User: The target is a MerR family transcriptional regulator from Betaproteobacteria.

Target sequence: MTPAKPASPNETLSKHQLTRILDEAMIYQCVCPAQVARTLLELRQLYQYQRECSDEREADLGVHARIMESIDRAHAELEGCLVAVLQMESWDMETMTMPEGLRQRRDAAIRADD

Starting binder: NGFFSDITKEQFEQFVKDLHHIADRLANPDPSVSPEERYRRLKGRRQRLQFKLESAKLIKDPERSAILITLITQNLTAINAIIAAYEAANA

This is the structural model for those sequences.
Amino acid sequence: MTPAKPASPNETLSKHQLTRILDEAMIYQCVCPAQVARTLLELRQLYQYQRECSDEREADLGVHARIMESIDRAHAELEGCLVAVLQMESWDMETMTMPEGLRQRRDAAIRADD
Amino acid sequence: NGFFSDITKEQFEQFVKDLHHIADRLANPDPSVSPEERYRRLKGRRQRLQFKLESAKLIKDPERSAILITLITQNLTAINAIIAAYEAANA
């Protein structure tokens, strides 16, 4: 059975958690986890757009499905990456914040690098 | 049908402070840093500020969004001018 097209990719991190990572990164010099988080949010938006096009248009239904399949794979890979990075950097998963000591060390190194 | 950022007052104030510090460092470069090393660092800072500019556009509070967009854009304009001058001189 080909499963019905889900409304969104599988999501381990909620939209709220991803936006908290973006908010936290505004004050960091290093934005790497936030870059992945924004990419995930954009992939979710693209997936929803493709799904809506499939529901409302007859032409190119195969193209939309193929794009959604690719988004599913990319999203799963990048979400796994982000979860692993947050664990490696010991982020507080309740508040979605980087530990204060690590933040201070990275900010100092980046400021010295101007 | 997008997503919005709702930064705290503390995050906003810190980022404004950081952007002013960056502007000051652009105007007062460290003479001990070689032009090539400065170029490499500015390209990295440009990329990070470009990312933050897109994040600032998603801030829910329109006054805070506009302030950050303005400050980030001012810094990017200055950085782009320095990068362009270096690239022209070393083409």

Advisor: Nothing here is measured in an assay; all structures and effects on binding are computed predictions.

User: The first trial is S5F, at a binder loop serine that hydrogen-bonds to target D23. Would this swap help or hurt the interaction?

Advisor: It is predicted to help. F5 rests against target T19, L22 and D23. Nearby, binder I7 shifts from target D23 to M26, and binder T8 gains hydrogen bonds to D23. The ring probably buries surface that serine is too small to cover. This variant becomes the parent sequence, on which new swaps are made.

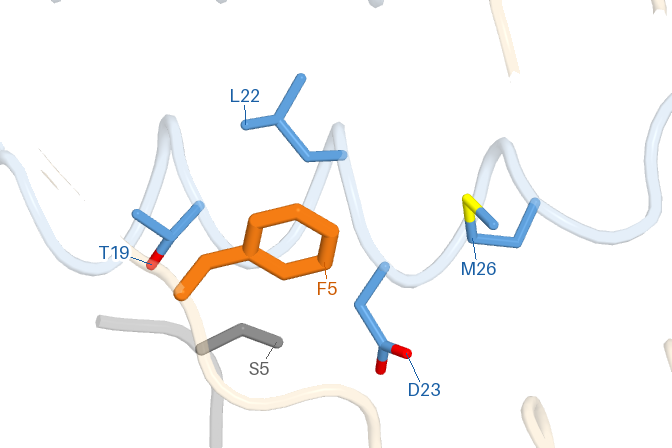
S5F is shown by target T19, L22, D23 and M26, with the old side chain gray, the new one orange and target residues blue. In every panel, a dashed line is a polar contact in that particular model; the discussion ignores those that don't recur across predictions.

User: In the binder's first helix, R25 forms a salt bridge with target D114. Should I expect R25K to boost binding?

Advisor: No, expect little change. K25 still touches D114 but lacks the salt bridge, which suggests that this pairing adds little. The parent sequence keeps R25.

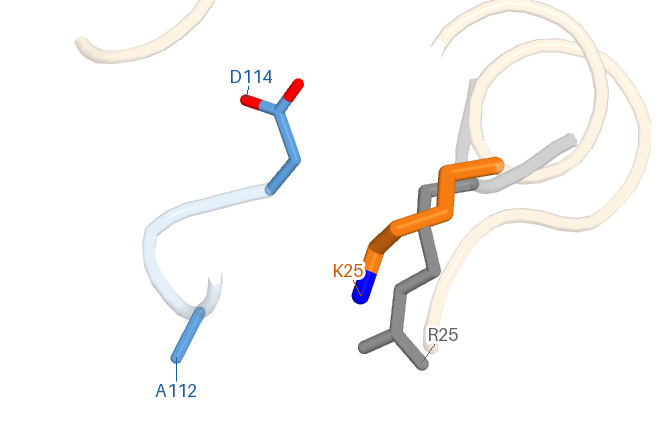
R25K is shown with target A112 and D114.

User: F51, in the binder's second helix, lies against target V31, A34, Q35 and R38. Judge the F51I variant: does binding drop?

Advisor: Yes, predicted binding drops sharply, and the binder can no longer be placed reliably. Isoleucine is hydrophobic too, but its shorter, branched shape probably cannot span the patch that the ring covers.

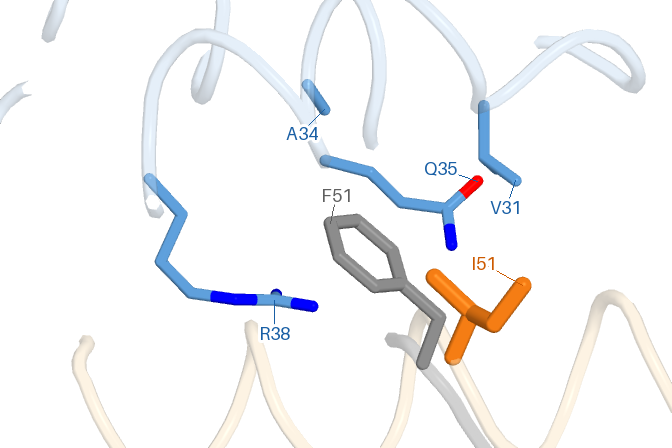
F51I is shown with target V31, A34, Q35 and R38.

User: Binder loop residue I7 touches target M26. Would I7F help or hurt?

Advisor: It is predicted to hurt badly. No dependable bound arrangement emerges, so the new contacts are unknown. A rigid ring may be too bulky for the space beside M26.

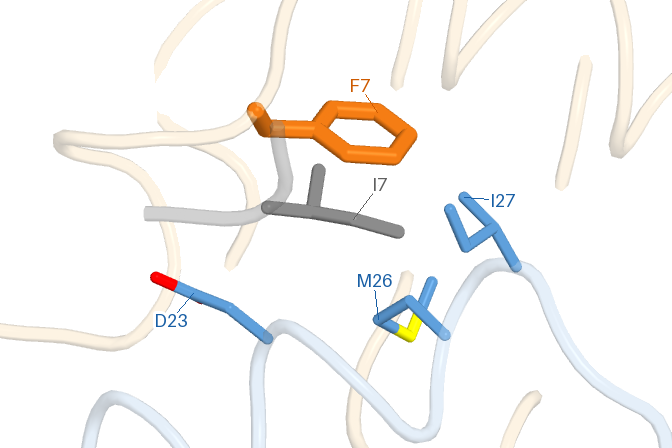
I7F is shown with target D23, M26 and I27.

User: G2, in the same binder loop, only grazes target Q45. Should I expect a boost from G2S?

Advisor: No, expect about the same binding. S2 hydrogen-bonds to Q45 and binder R45 gains a salt bridge with target D113, but binder I7 leaves target M26. These changes may cancel, and the swap is not kept.

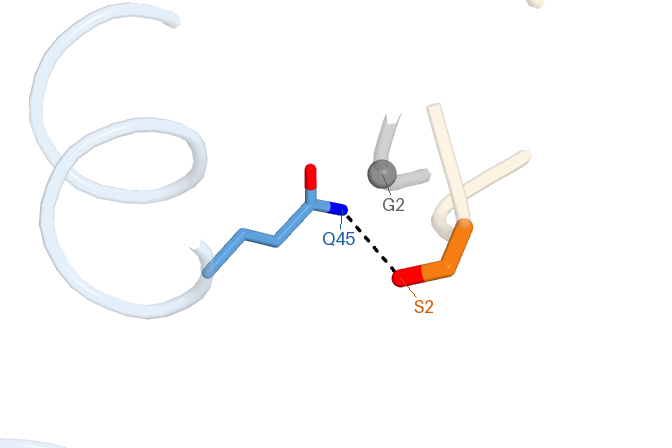
G2S is shown with target Q45.

User: The next trial, I7Y, returns to the binder isoleucine on target M26. Does binding drop?

Advisor: Yes, a steep drop is predicted, with no trustworthy placement of the binder. Tyrosine fares like phenylalanine, supporting the idea that an aromatic ring fits poorly here, with or without a hydroxyl.

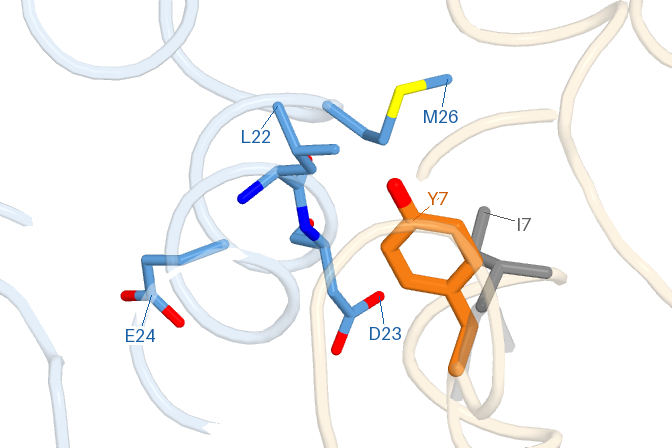
I7Y is laid onto the parent sequence's pose, with target L22, D23, E24 and M26.

User: S55, in the binder's second helix, hydrogen-bonds to target R38. Would S55L help or hurt the interaction?

Advisor: Help, according to the prediction. L55 settles against target L22 and M26, and the backbone of binder G2 gains a hydrogen bond to target Q45. R38 loses its bonds to the serine and to the backbone of binder F51, but covering nonpolar surface is apparently worth more. S55L joins S5F in the parent sequence.

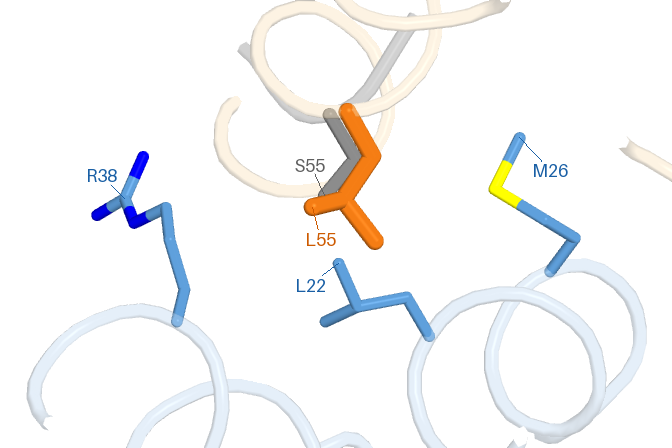
S55L is shown with target L22, M26 and R38.

User: D18, in the binder's first helix, makes a salt bridge with target R106 and touches I110. Should I expect D18F to boost binding?

Advisor: No, expect a large decline. F18 still touches I110 but cannot pair with R106. Binder T8 also lets go of target D23, and binder R48 loses its hydrogen bond to the backbone of target Q29. The ring seems to cost polar links without finding a new partner.

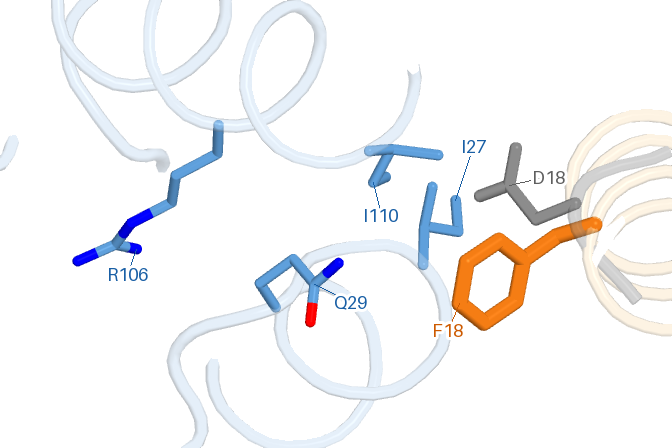
D18F is shown with target I27, Q29, R106 and I110.

User: Binder I59, in the loop after the second helix, just brushes target M26. Judge I59V: does binding drop?

Advisor: Yes, it falls heavily in the prediction, leaving the complex uncertain. So light a contact does not explain why removing one carbon costs this much.

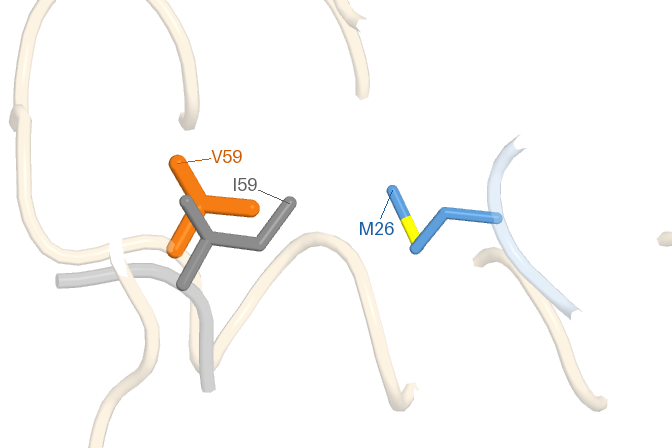
I59V is shown with target M26.

User: K52, in the binder's second helix, hydrogen-bonds to the backbone of target M26 and Y28 and leans on M26 and V31. Would K52I help or hurt?

Advisor: It is expected to hurt greatly. I52 touches target M26, Q29 and V31, but the backbone bonds are gone, as are binder I7's contact with M26 and binder T8's hydrogen bonds to target D23. Lysine's amino tip probably anchors the binder to backbone carbonyls, which a hydrocarbon side chain cannot do.

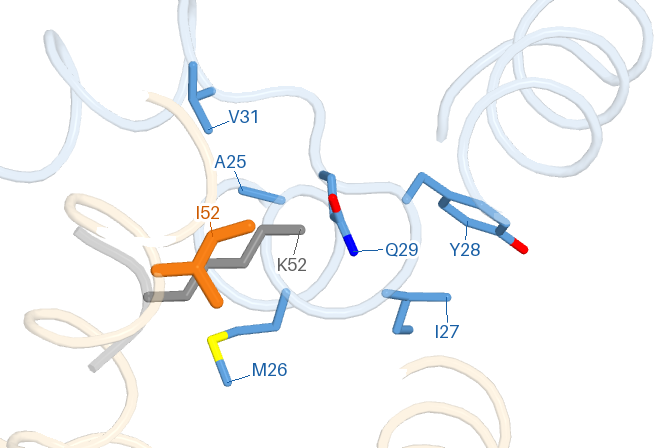
K52I is shown with target A25, M26, I27, Y28, Q29 and V31.

User: Binder L55 sits against target L22 and M26. Should I expect a boost from L55Y?

Advisor: No, expect a severe decline, with no clear bound position. Since leucine outranks both serine and tyrosine, this spot seems to suit a nonpolar side chain of moderate size.

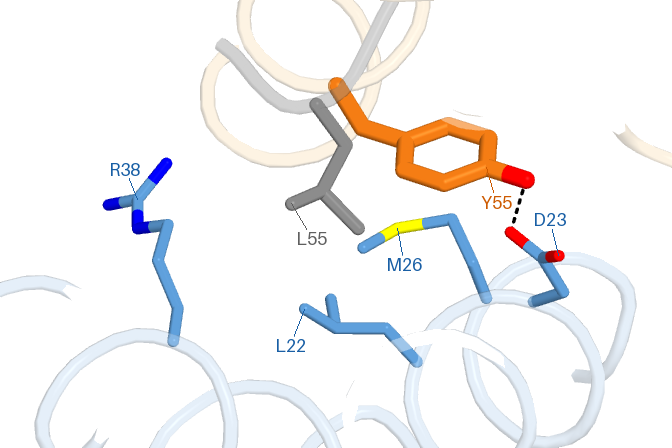
L55Y is shown with target L22, D23, M26 and R38.

User: Binder loop residue F3 contacts target L22, R38, L41 and Q45. Judge the F3S variant: does binding drop?

Advisor: Yes, computed binding drops a long way, and the binder's placement becomes doubtful. A small, polar serine probably leaves bare the surface that holds this end of the loop.

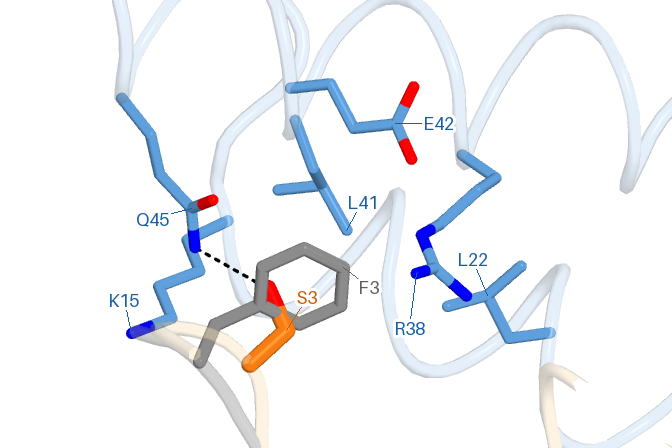
F3S is shown with target K15, L22, R38, L41, E42 and Q45.

User: A56, in the binder's second helix, has only a glancing contact with target M26. Would A56N help or hurt?

Advisor: Hurt, and by a lot in the prediction. There is no reliable complex to inspect. A larger, polar group might crowd the packing around M26, though the contacts alone do not show this.

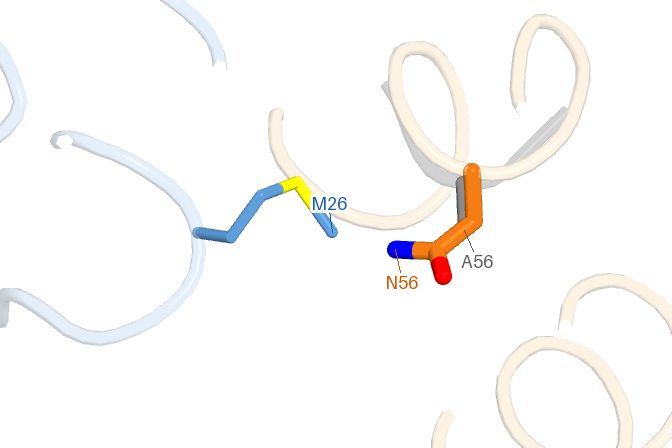
A56N is shown with target M26.

User: K52W replaces the binder lysine that bonds to the backbone of target M26 and Y28. Should I expect it to boost binding?

Advisor: No, expect a large decline. W52 spreads over target A25, M26, Q29, V31 and A34 but makes neither backbone bond, and binder F3, F5 and I7 lose their contacts with target Q45, L22 and M26, respectively. Broader packing apparently cannot replace lysine's fit.

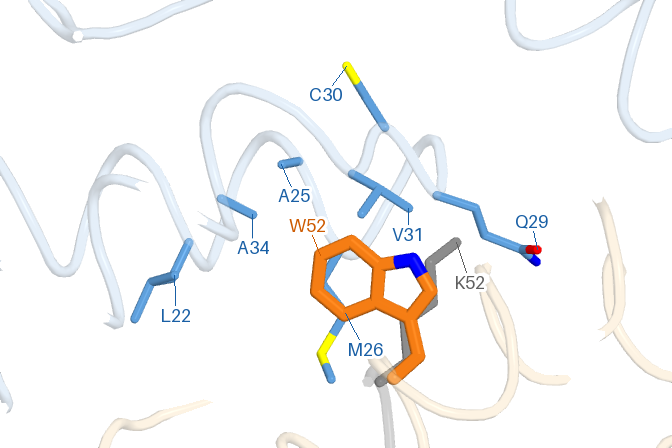
K52W is shown with target L22, A25, M26, Q29, C30, V31 and A34.

User: I7N puts a polar side chain where the binder's isoleucine meets target M26. Does binding drop in this trial?

Advisor: Yes, a drop is predicted, though a smaller one than with the rings. N7 has no lasting contact with the target, and binder F3 comes away from target L41 and Q45. Isoleucine may steady the whole loop by being both nonpolar and compact.

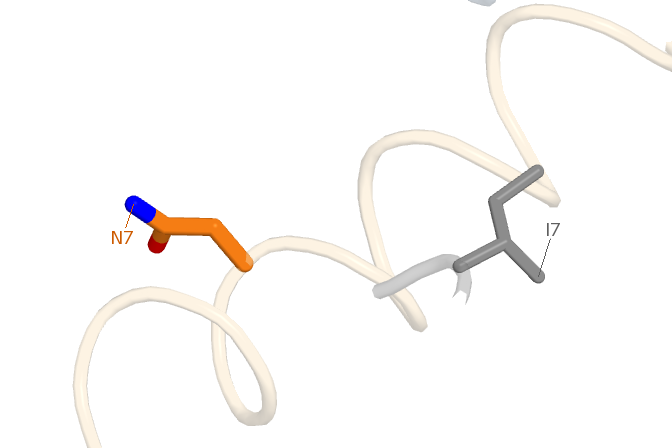
I7N is shown with the old binder laid onto the new pose and no target residue close enough to draw.

User: K52R keeps the positive charge at the binder position that reaches the backbone of target M26 and Y28. Would it help or hurt?

Advisor: It is predicted to hurt severely, and no convincing docked structure results. Charge alone seems insufficient: arginine's broad, flat tip may not fit where lysine's small one does. The parent sequence keeps K52.

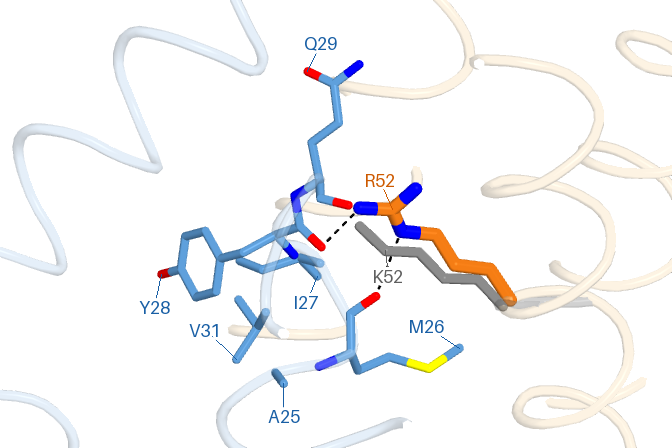
K52R is shown with target A25, M26, I27, Y28, Q29 and V31.

User: F51L replaces the binder ring lying on target V31, A34, Q35 and R38. Should I expect a boost?

Advisor: No, expect a steep decline, with the binding geometry unresolved. Leucine fares like isoleucine, so the patch probably needs the reach and flat face of the ring.

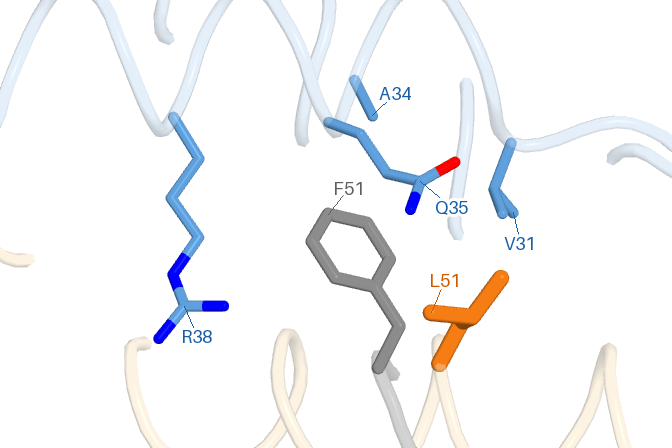
F51L is shown with target V31, A34, Q35 and R38.

User: Binder F5 covers target T19, L22 and D23. Judge F5G: does binding drop?

Advisor: Yes, modelled binding drops. G5 holds no stable contact, while binder G2 and F3 lose their links to target Q45 and binder I7 leaves target M26. Like serine, glycine lacks the ring's surface, and its flexibility may also loosen the loop.

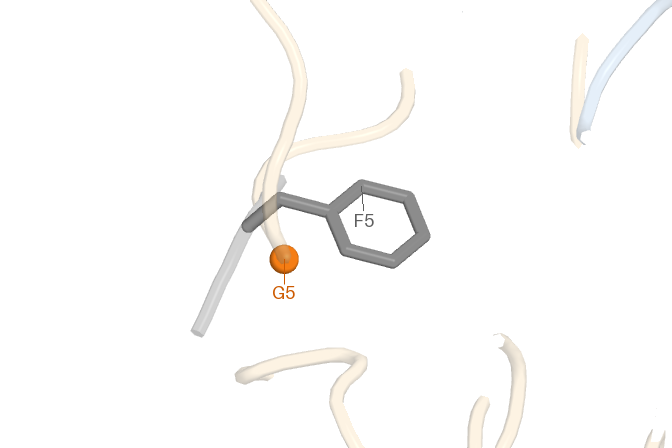
F5G is shown with the old binder laid onto the new pose and no target residue near enough to draw.

User: Q11, in the binder's first helix, hydrogen-bonds to the backbone of target D23 and E24 and touches D23 and I27. Would Q11N help or hurt?

Advisor: It is predicted to help greatly. N11 keeps the packing and the bond to D23's backbone, and now hydrogen-bonds to the side chains of D23 and E24. Binder K52 also gains a bond to the backbone of target A25. The shorter side chain probably places its amide better against the acidic pair. Q11N enters the parent sequence.

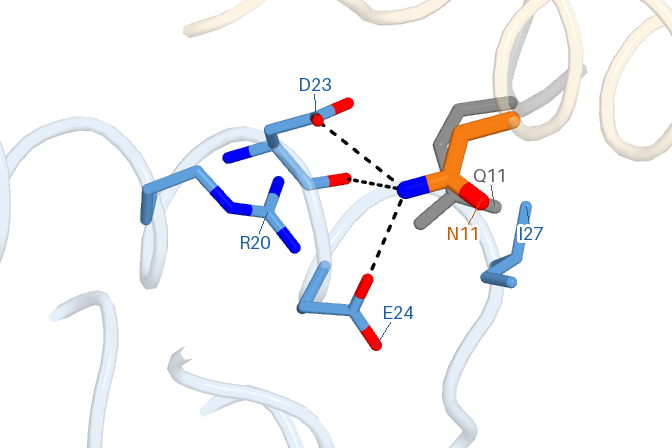
Q11N is shown with target R20, D23, E24 and I27.

User: Which design ranks best overall?

Advisor: S5F/Q11N/S55L, which is predicted to bind far better than the starting binder and has a confidently modelled interface.

Its sequence: NGFFFDITKENFEQFVKDLHHIADRLANPDPSVSPEERYRRLKGRRQRLQFKLELAKLIKDPERSAILITLITQNLTAINAIIAAYEAANA

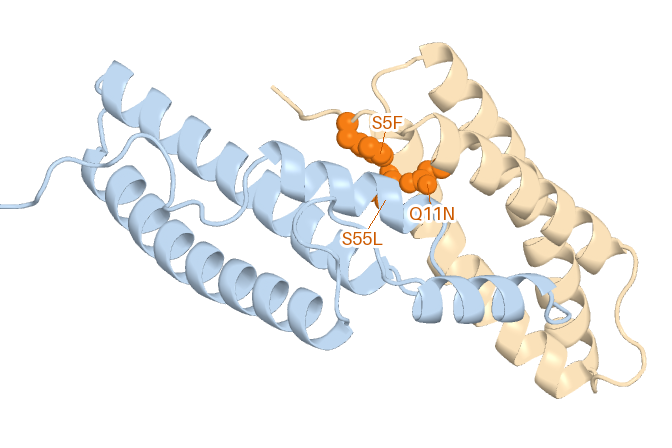
The final complex is shown with the target pale blue, the binder pale orange and the side chains that differ from the start as orange spheres.

User: What does this target want from a binder?

Advisor: The predictions favor closely fitted nonpolar side chains around target L22 and M26: phenylalanine at binder position 5, isoleucine at 7 and leucine at 55. They also favor rings at binder positions 3, against target L41 and Q45, and 51, across target V31, A34, Q35 and R38.

The preferred polar contacts seem to depend on exact reach. Binder K52 bonds to the backbone of target A25, M26 and Y28, while binder N11 engages target D23 and E24, with binder T8 also holding D23.

The predictions argue against aromatic rings at binder positions 7, 18 and 55, asparagine at 7, aliphatic substitutes for F51, stripping the rings from F3 or F5, and replacing K52, even with arginine. They also favor leaving binder A56 and I59 alone, however lightly those residues touch the target.